The target was a DUF2622 domain-containing protein from an unclassified Janthinobacterium: MAYFTTRVELHGASAADYTLLHEKMEAMGFTDTIVGDNGVRFKMSPGEYNFEGTATIEQVGLAAKAAATQTNRNWAVFVSEAVKRSWEGLQII

The starting design was a 68-residue minibinder: QLTAKERRENELLAIILRVSEKHDIDYNAYLSIADLVELVEELAALGDDEEAMEAKFLEFIEEVARRR

The site was mostly helical, with target K24, A27 and M28 on one stretch and Q59 to Q70 on another, joined by strand residues F51 and W75. The binder met it with its first two helices and the loop between them. All structures and changes in binding described here were predicted, and none was measured. Each variant was built on the best design so far, called the parent sequence.

For N10D, the model expected binding to fall sharply. In the binder's first helix, N10 had hydrogen-bonded to target K65 and rested against W75. Aspartate formed a salt bridge with K65 but left W75, suggesting that an added charge pair need not make up for a neutral amide's contacts.

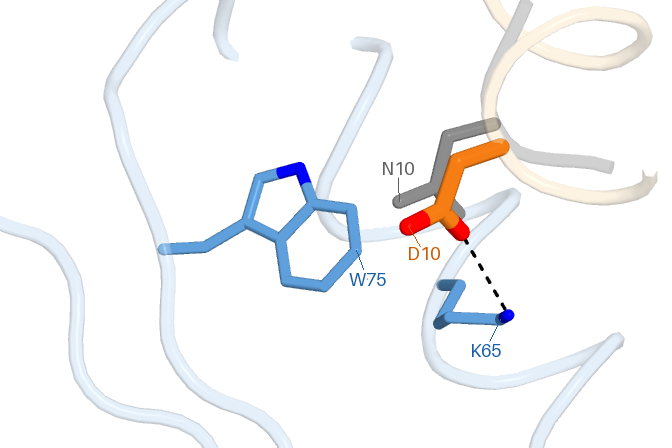
N10D near target K65 and W75, with the old side chain gray, the new one orange and target residues blue. Here and below, any dashes link polar atoms that lie close in one sampled model; only those that persist from model to model count as bonds in the text.

Under L17A, predicted affinity went up. Further along the first helix, leucine had lain against target T69 and Q70, which alanine hardly reached. However, binder N28 and L36 gained contact with target M28, so removing bulk may have let the binder settle better. The edit was kept.

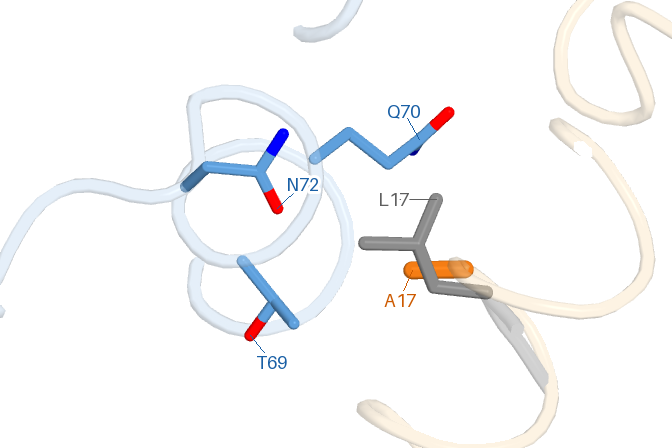
L17A near target T69, Q70 and N72.

After A4P, A14R and N28G, the computed affinity was higher. Binder position 4 stayed clear of the target, while R14 leaned on target T69, which alanine had only grazed. In the loop, G28 gave up asparagine's packing on target M28 and its hydrogen bond to Q70. Arginine's reach or glycine's flexibility could have helped, but neither was tested alone. All three edits joined the parent sequence.

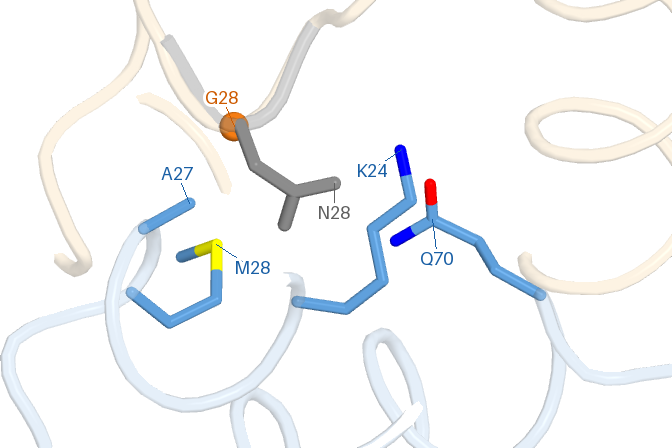
N28G near target K24, A27, M28 and Q70.

For the Y27D variant, modelled affinity declined steeply. The loop tyrosine had both packed against target Q70 and hydrogen-bonded to it. Aspartate kept only a hydrogen bond, and binder N10 lost its bond to target K65. Polar contact alone apparently could not replace the ring.

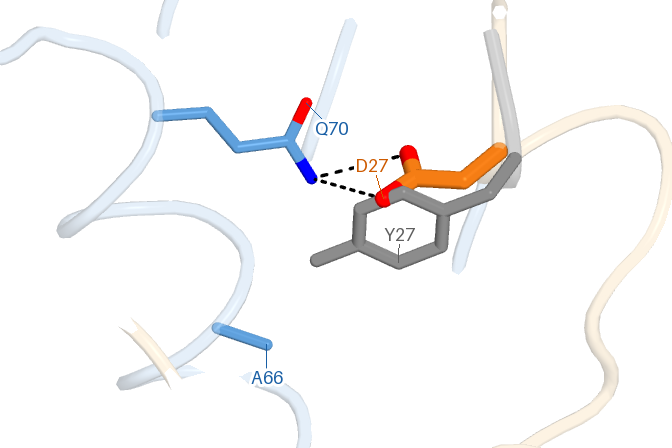
Y27D near target A66 and Q70.

The predicted effect of A29H with I33P was beneficial. Loop residue H29 packed against target A27, which alanine had scarcely touched. In the second helix, P33 retained isoleucine's contacts with target F51, Q59 and A63, and proline often suits the start of a helix. Binder N10 lost its hydrogen bond to K65, yet the pair came out ahead and was carried forward.

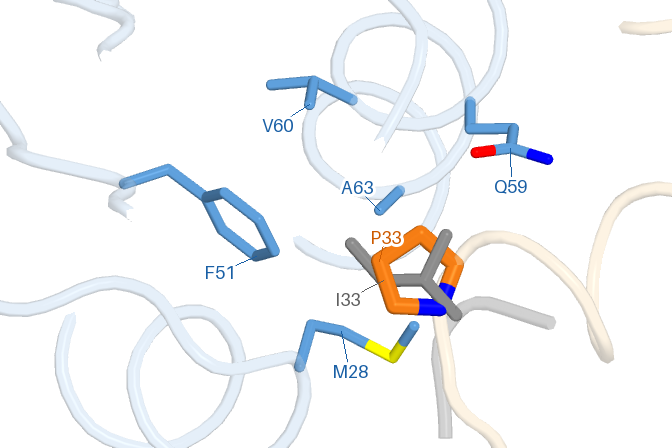
I33P near target M28, F51, Q59, V60 and A63.

For E9L, Y27W and V37I together, the model expected a large fall in binding. L9 gained packing on target L62, W27 kept the Q70 contacts and added M28 and A66, and I37 retained Q59 and L62. Binder L36, however, came away from target M28 and A63. The added bulk may have displaced the second helix, though no single edit could be blamed.

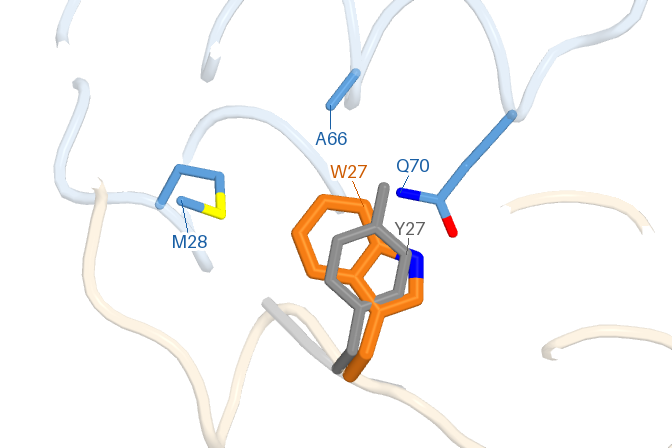
Y27W near target M28, A66 and Q70.

Under N10D, A34S and V37L, predicted affinity held steady, and the parent sequence stayed. D10 kept target W75 this time, S34 only brushed Q59, as alanine had, and L37 added E58 to valine's contacts. Target E58 also paired with binder K5 but lay near the like-charged E9. The earlier penalty for N10D thus seemed to depend on context, or was offset here.

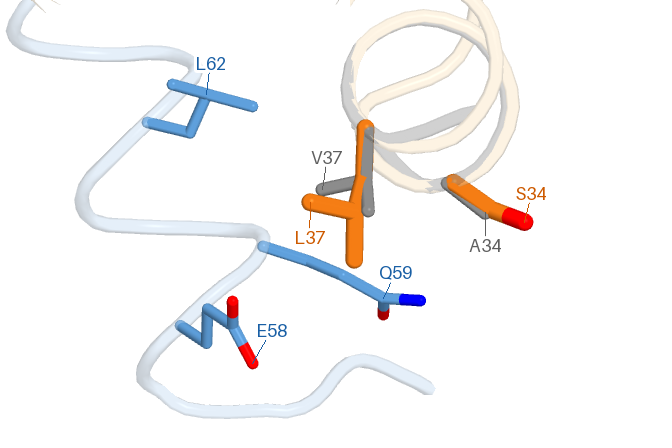
V37L and A34S near target E58, Q59 and L62.

After Y27V and P33T, the computed affinity was lower. V27 touched target M28 but abandoned Q70, and the more polar T33 lost A63. Binder L36 and V40 also lost contact with target M28 and L62, respectively, so both the loop and the second helix appeared less well seated.

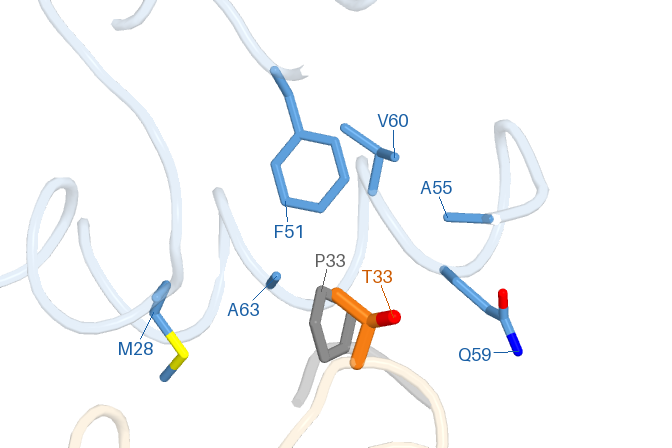
P33T near target M28, F51, A55, Q59, V60 and A63.

With D24G and H29K, modelled affinity was about the same, and neither edit was kept. Binder position 24 had no lasting contact with either residue, and K29 largely withdrew from target A27. Histidine's contact there therefore looked dispensable.

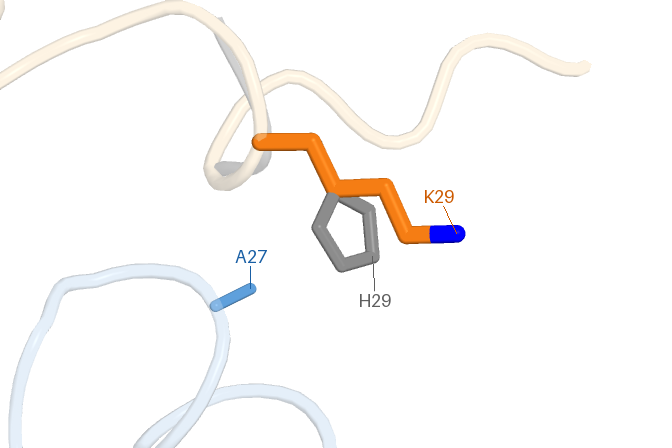
H29K near target A27.

Taken alone, the K56R variant was predicted to bind about as tightly as the parent sequence, which was retained. This exchange in the third helix preserved the positive charge, and neither side chain engaged the target.

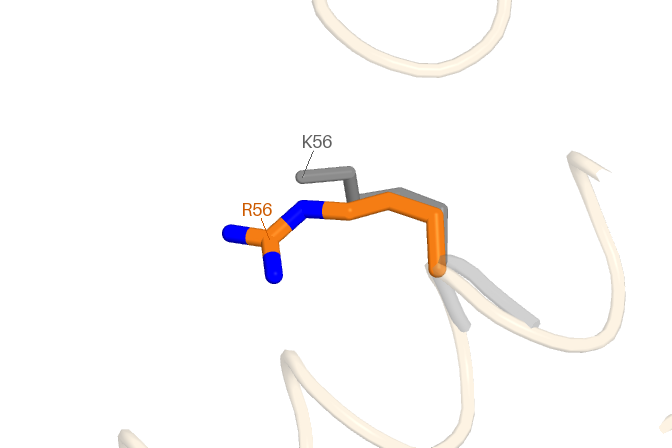
K56R, with no target residue close enough to draw.

The predicted effect of Y27E with V37I was detrimental. Glutamate still lay against target Q70 but made no hydrogen bond, while I37 kept valine's partners. Binder D26 lost its salt bridge to target K24, H29 left A27, and L36 left M28. Replacing the tyrosine may have unsettled the loop, although V37I was not tested separately.

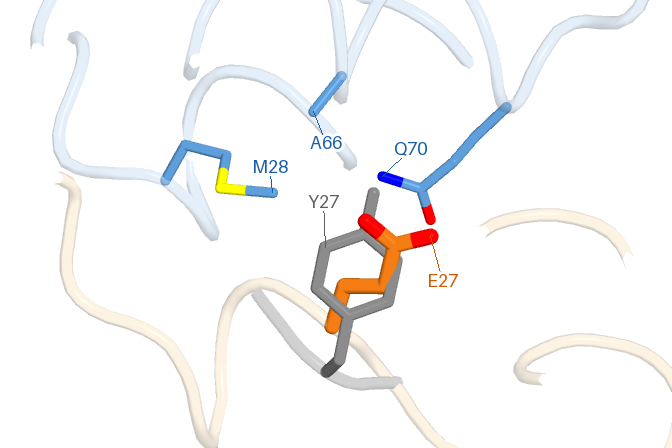
Y27E near target M28, A66 and Q70.

For L13N with A34S, the model expected binding to fall. In the first helix, L13 had spanned target L62, K65, A66 and T69, whereas asparagine touched only A66. Position 34 remained marginal to Q59, so the likelier cause was putting a polar amide where leucine had covered nonpolar surface.

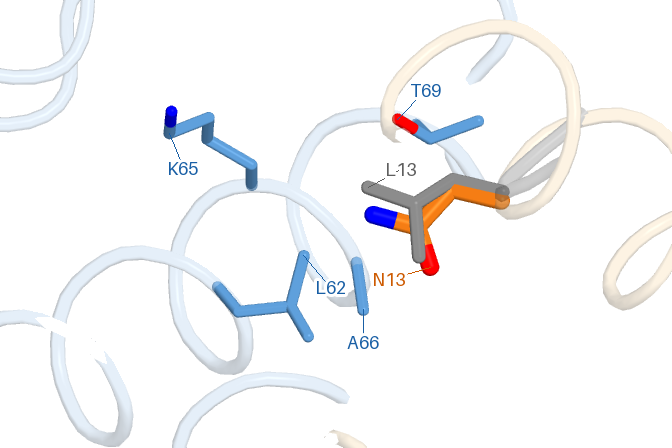
L13N near target L62, K65, A66 and T69.

Under L13F and R14D, predicted affinity went down sharply. F13 kept three of leucine's partners but lost target K65, D14 barely reached T69, and binder N10 left W75. A poorly fitting ring, the shorter acidic side chain, or both could have loosened the first helix.

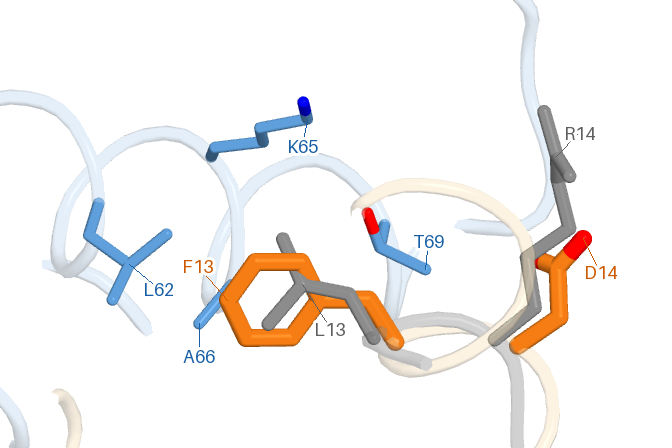
L13F and R14D near target L62, K65, A66 and T69.

After R14Y and Y27K, the computed affinity was much lower. Y14 still rested on target T69, but K27 found no stable partner, forfeiting both interactions with Q70. Binder N10 also left W75, and L13 left T69. This again pointed to the loop tyrosine, though R14Y may have contributed.

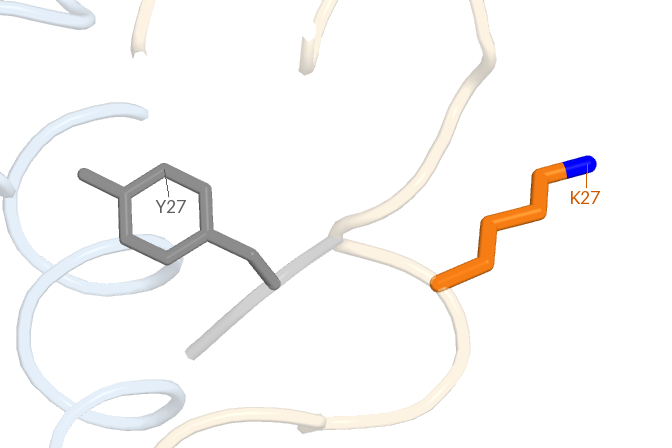
Y27K, with the old binder laid onto the new pose and no target residue close enough to draw.

For the L13I variant, modelled affinity declined. Isoleucine kept target L62, K65 and A66 but missed T69, and binder H29 left A27. A restored hydrogen bond from N10 to K65 did not compensate. Since the two isomers are similarly hydrophobic, shape probably mattered, with isoleucine branching closer to the backbone.

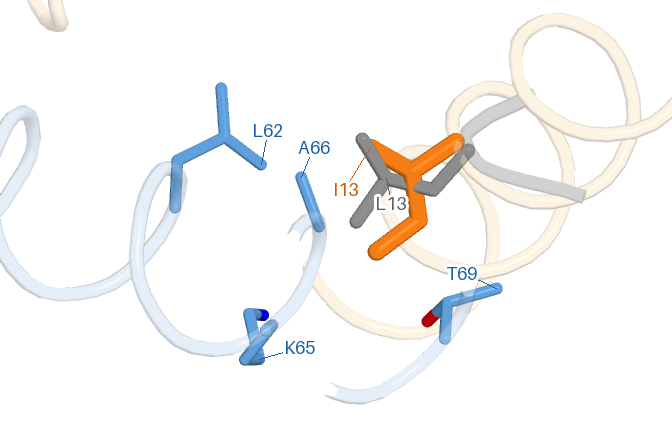
L13I near target L62, K65, A66 and T69.

The H29K and V37S variant was predicted to bind about as tightly as the parent sequence and was not adopted. K29 hardly touched target A27, and S37 gave up most of valine's contact with Q59 and L62. Neither contact appeared essential.

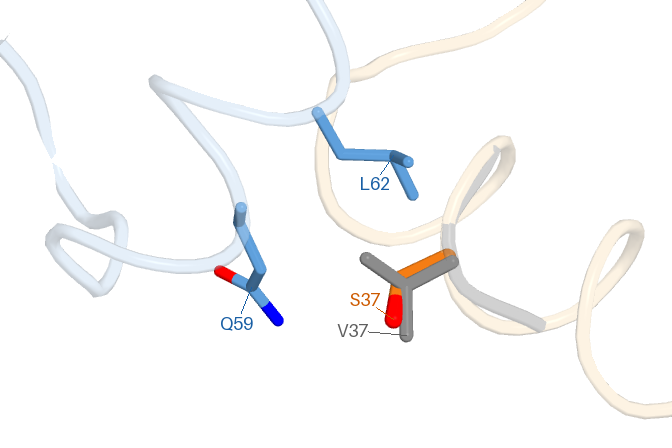
V37S near target Q59 and L62.

The predicted effect of L13Y with A17N was strongly detrimental. The parent sequence had leucine against target L62, K65, A66 and T69, and alanine just short of T69 and Q70. The variant could not be placed reliably on the target, so crowding by two larger, more polar residues was only a conjecture.

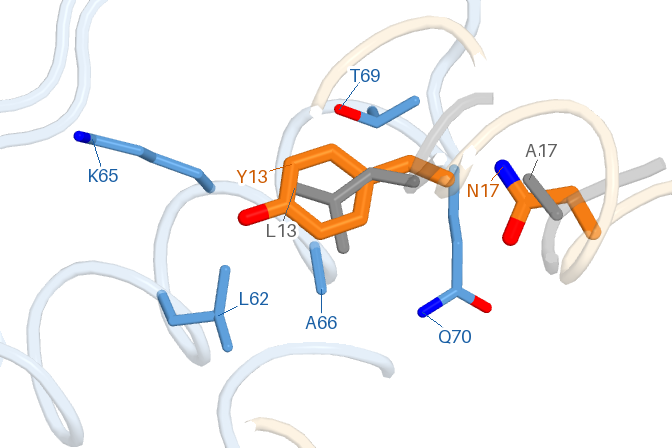
L13Y and A17N near target L62, K65, A66, T69 and Q70.

For V37S alone, the model expected binding to hold, and the parent sequence stood. Serine again only skimmed target Q59 and L62. Binder L36 and V40 also covered L62, which may explain why valine could be spared.

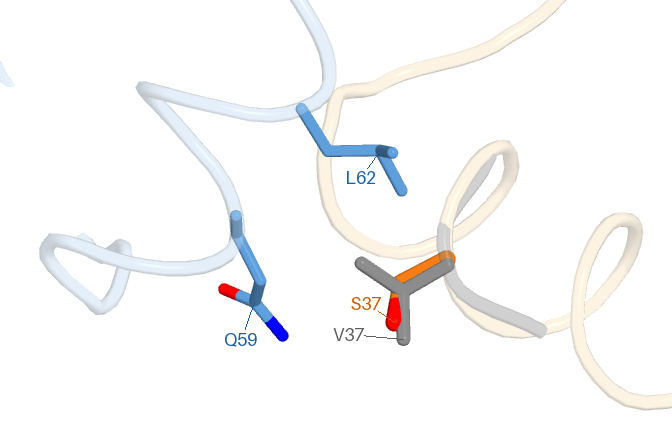
V37S near target Q59 and L62.

The best design carried A4P, A14R, L17A, N28G, A29H and I33P, and was predicted to bind far better than the start, with a confidently modelled interface: QLTPKERRENELLRIIARVSEKHDIDYGHYLSPADLVELVEELAALGDDEEAMEAKFLEFIEEVARRR

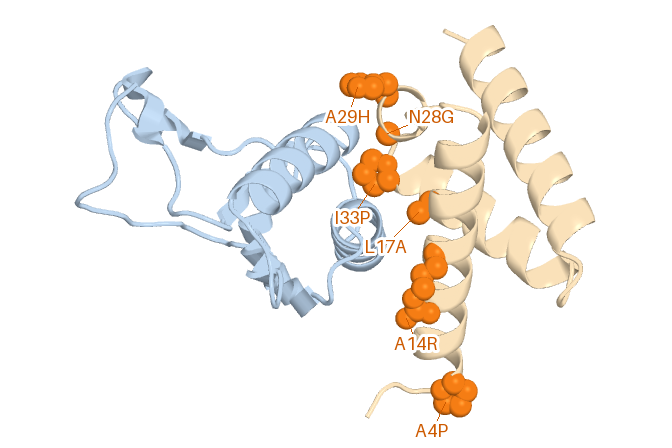
The final complex, with the target pale blue, the binder pale orange and side chains that differ from the start as orange spheres.

For this target, the predictions favored leucine at binder position 13, fitted against target L62, K65, A66 and T69, and tyrosine at 27, both packing on and hydrogen-bonding to Q70. Every variant that replaced either fared worse, even with a similar side chain. They also favored small alanine over leucine at 17. The best design further had P33, L36 and V40 covering the largely nonpolar surface of target M28, F51, L62 and A63, along with N10 on W75, R14 on T69 and D26 paired with K24, though their individual contributions were unresolved. Positions 29 and 37 tolerated change. The predictions argued against charge at 27, polar or aromatic residues at 13, and added bulk that gained local contacts while L36 lost its own.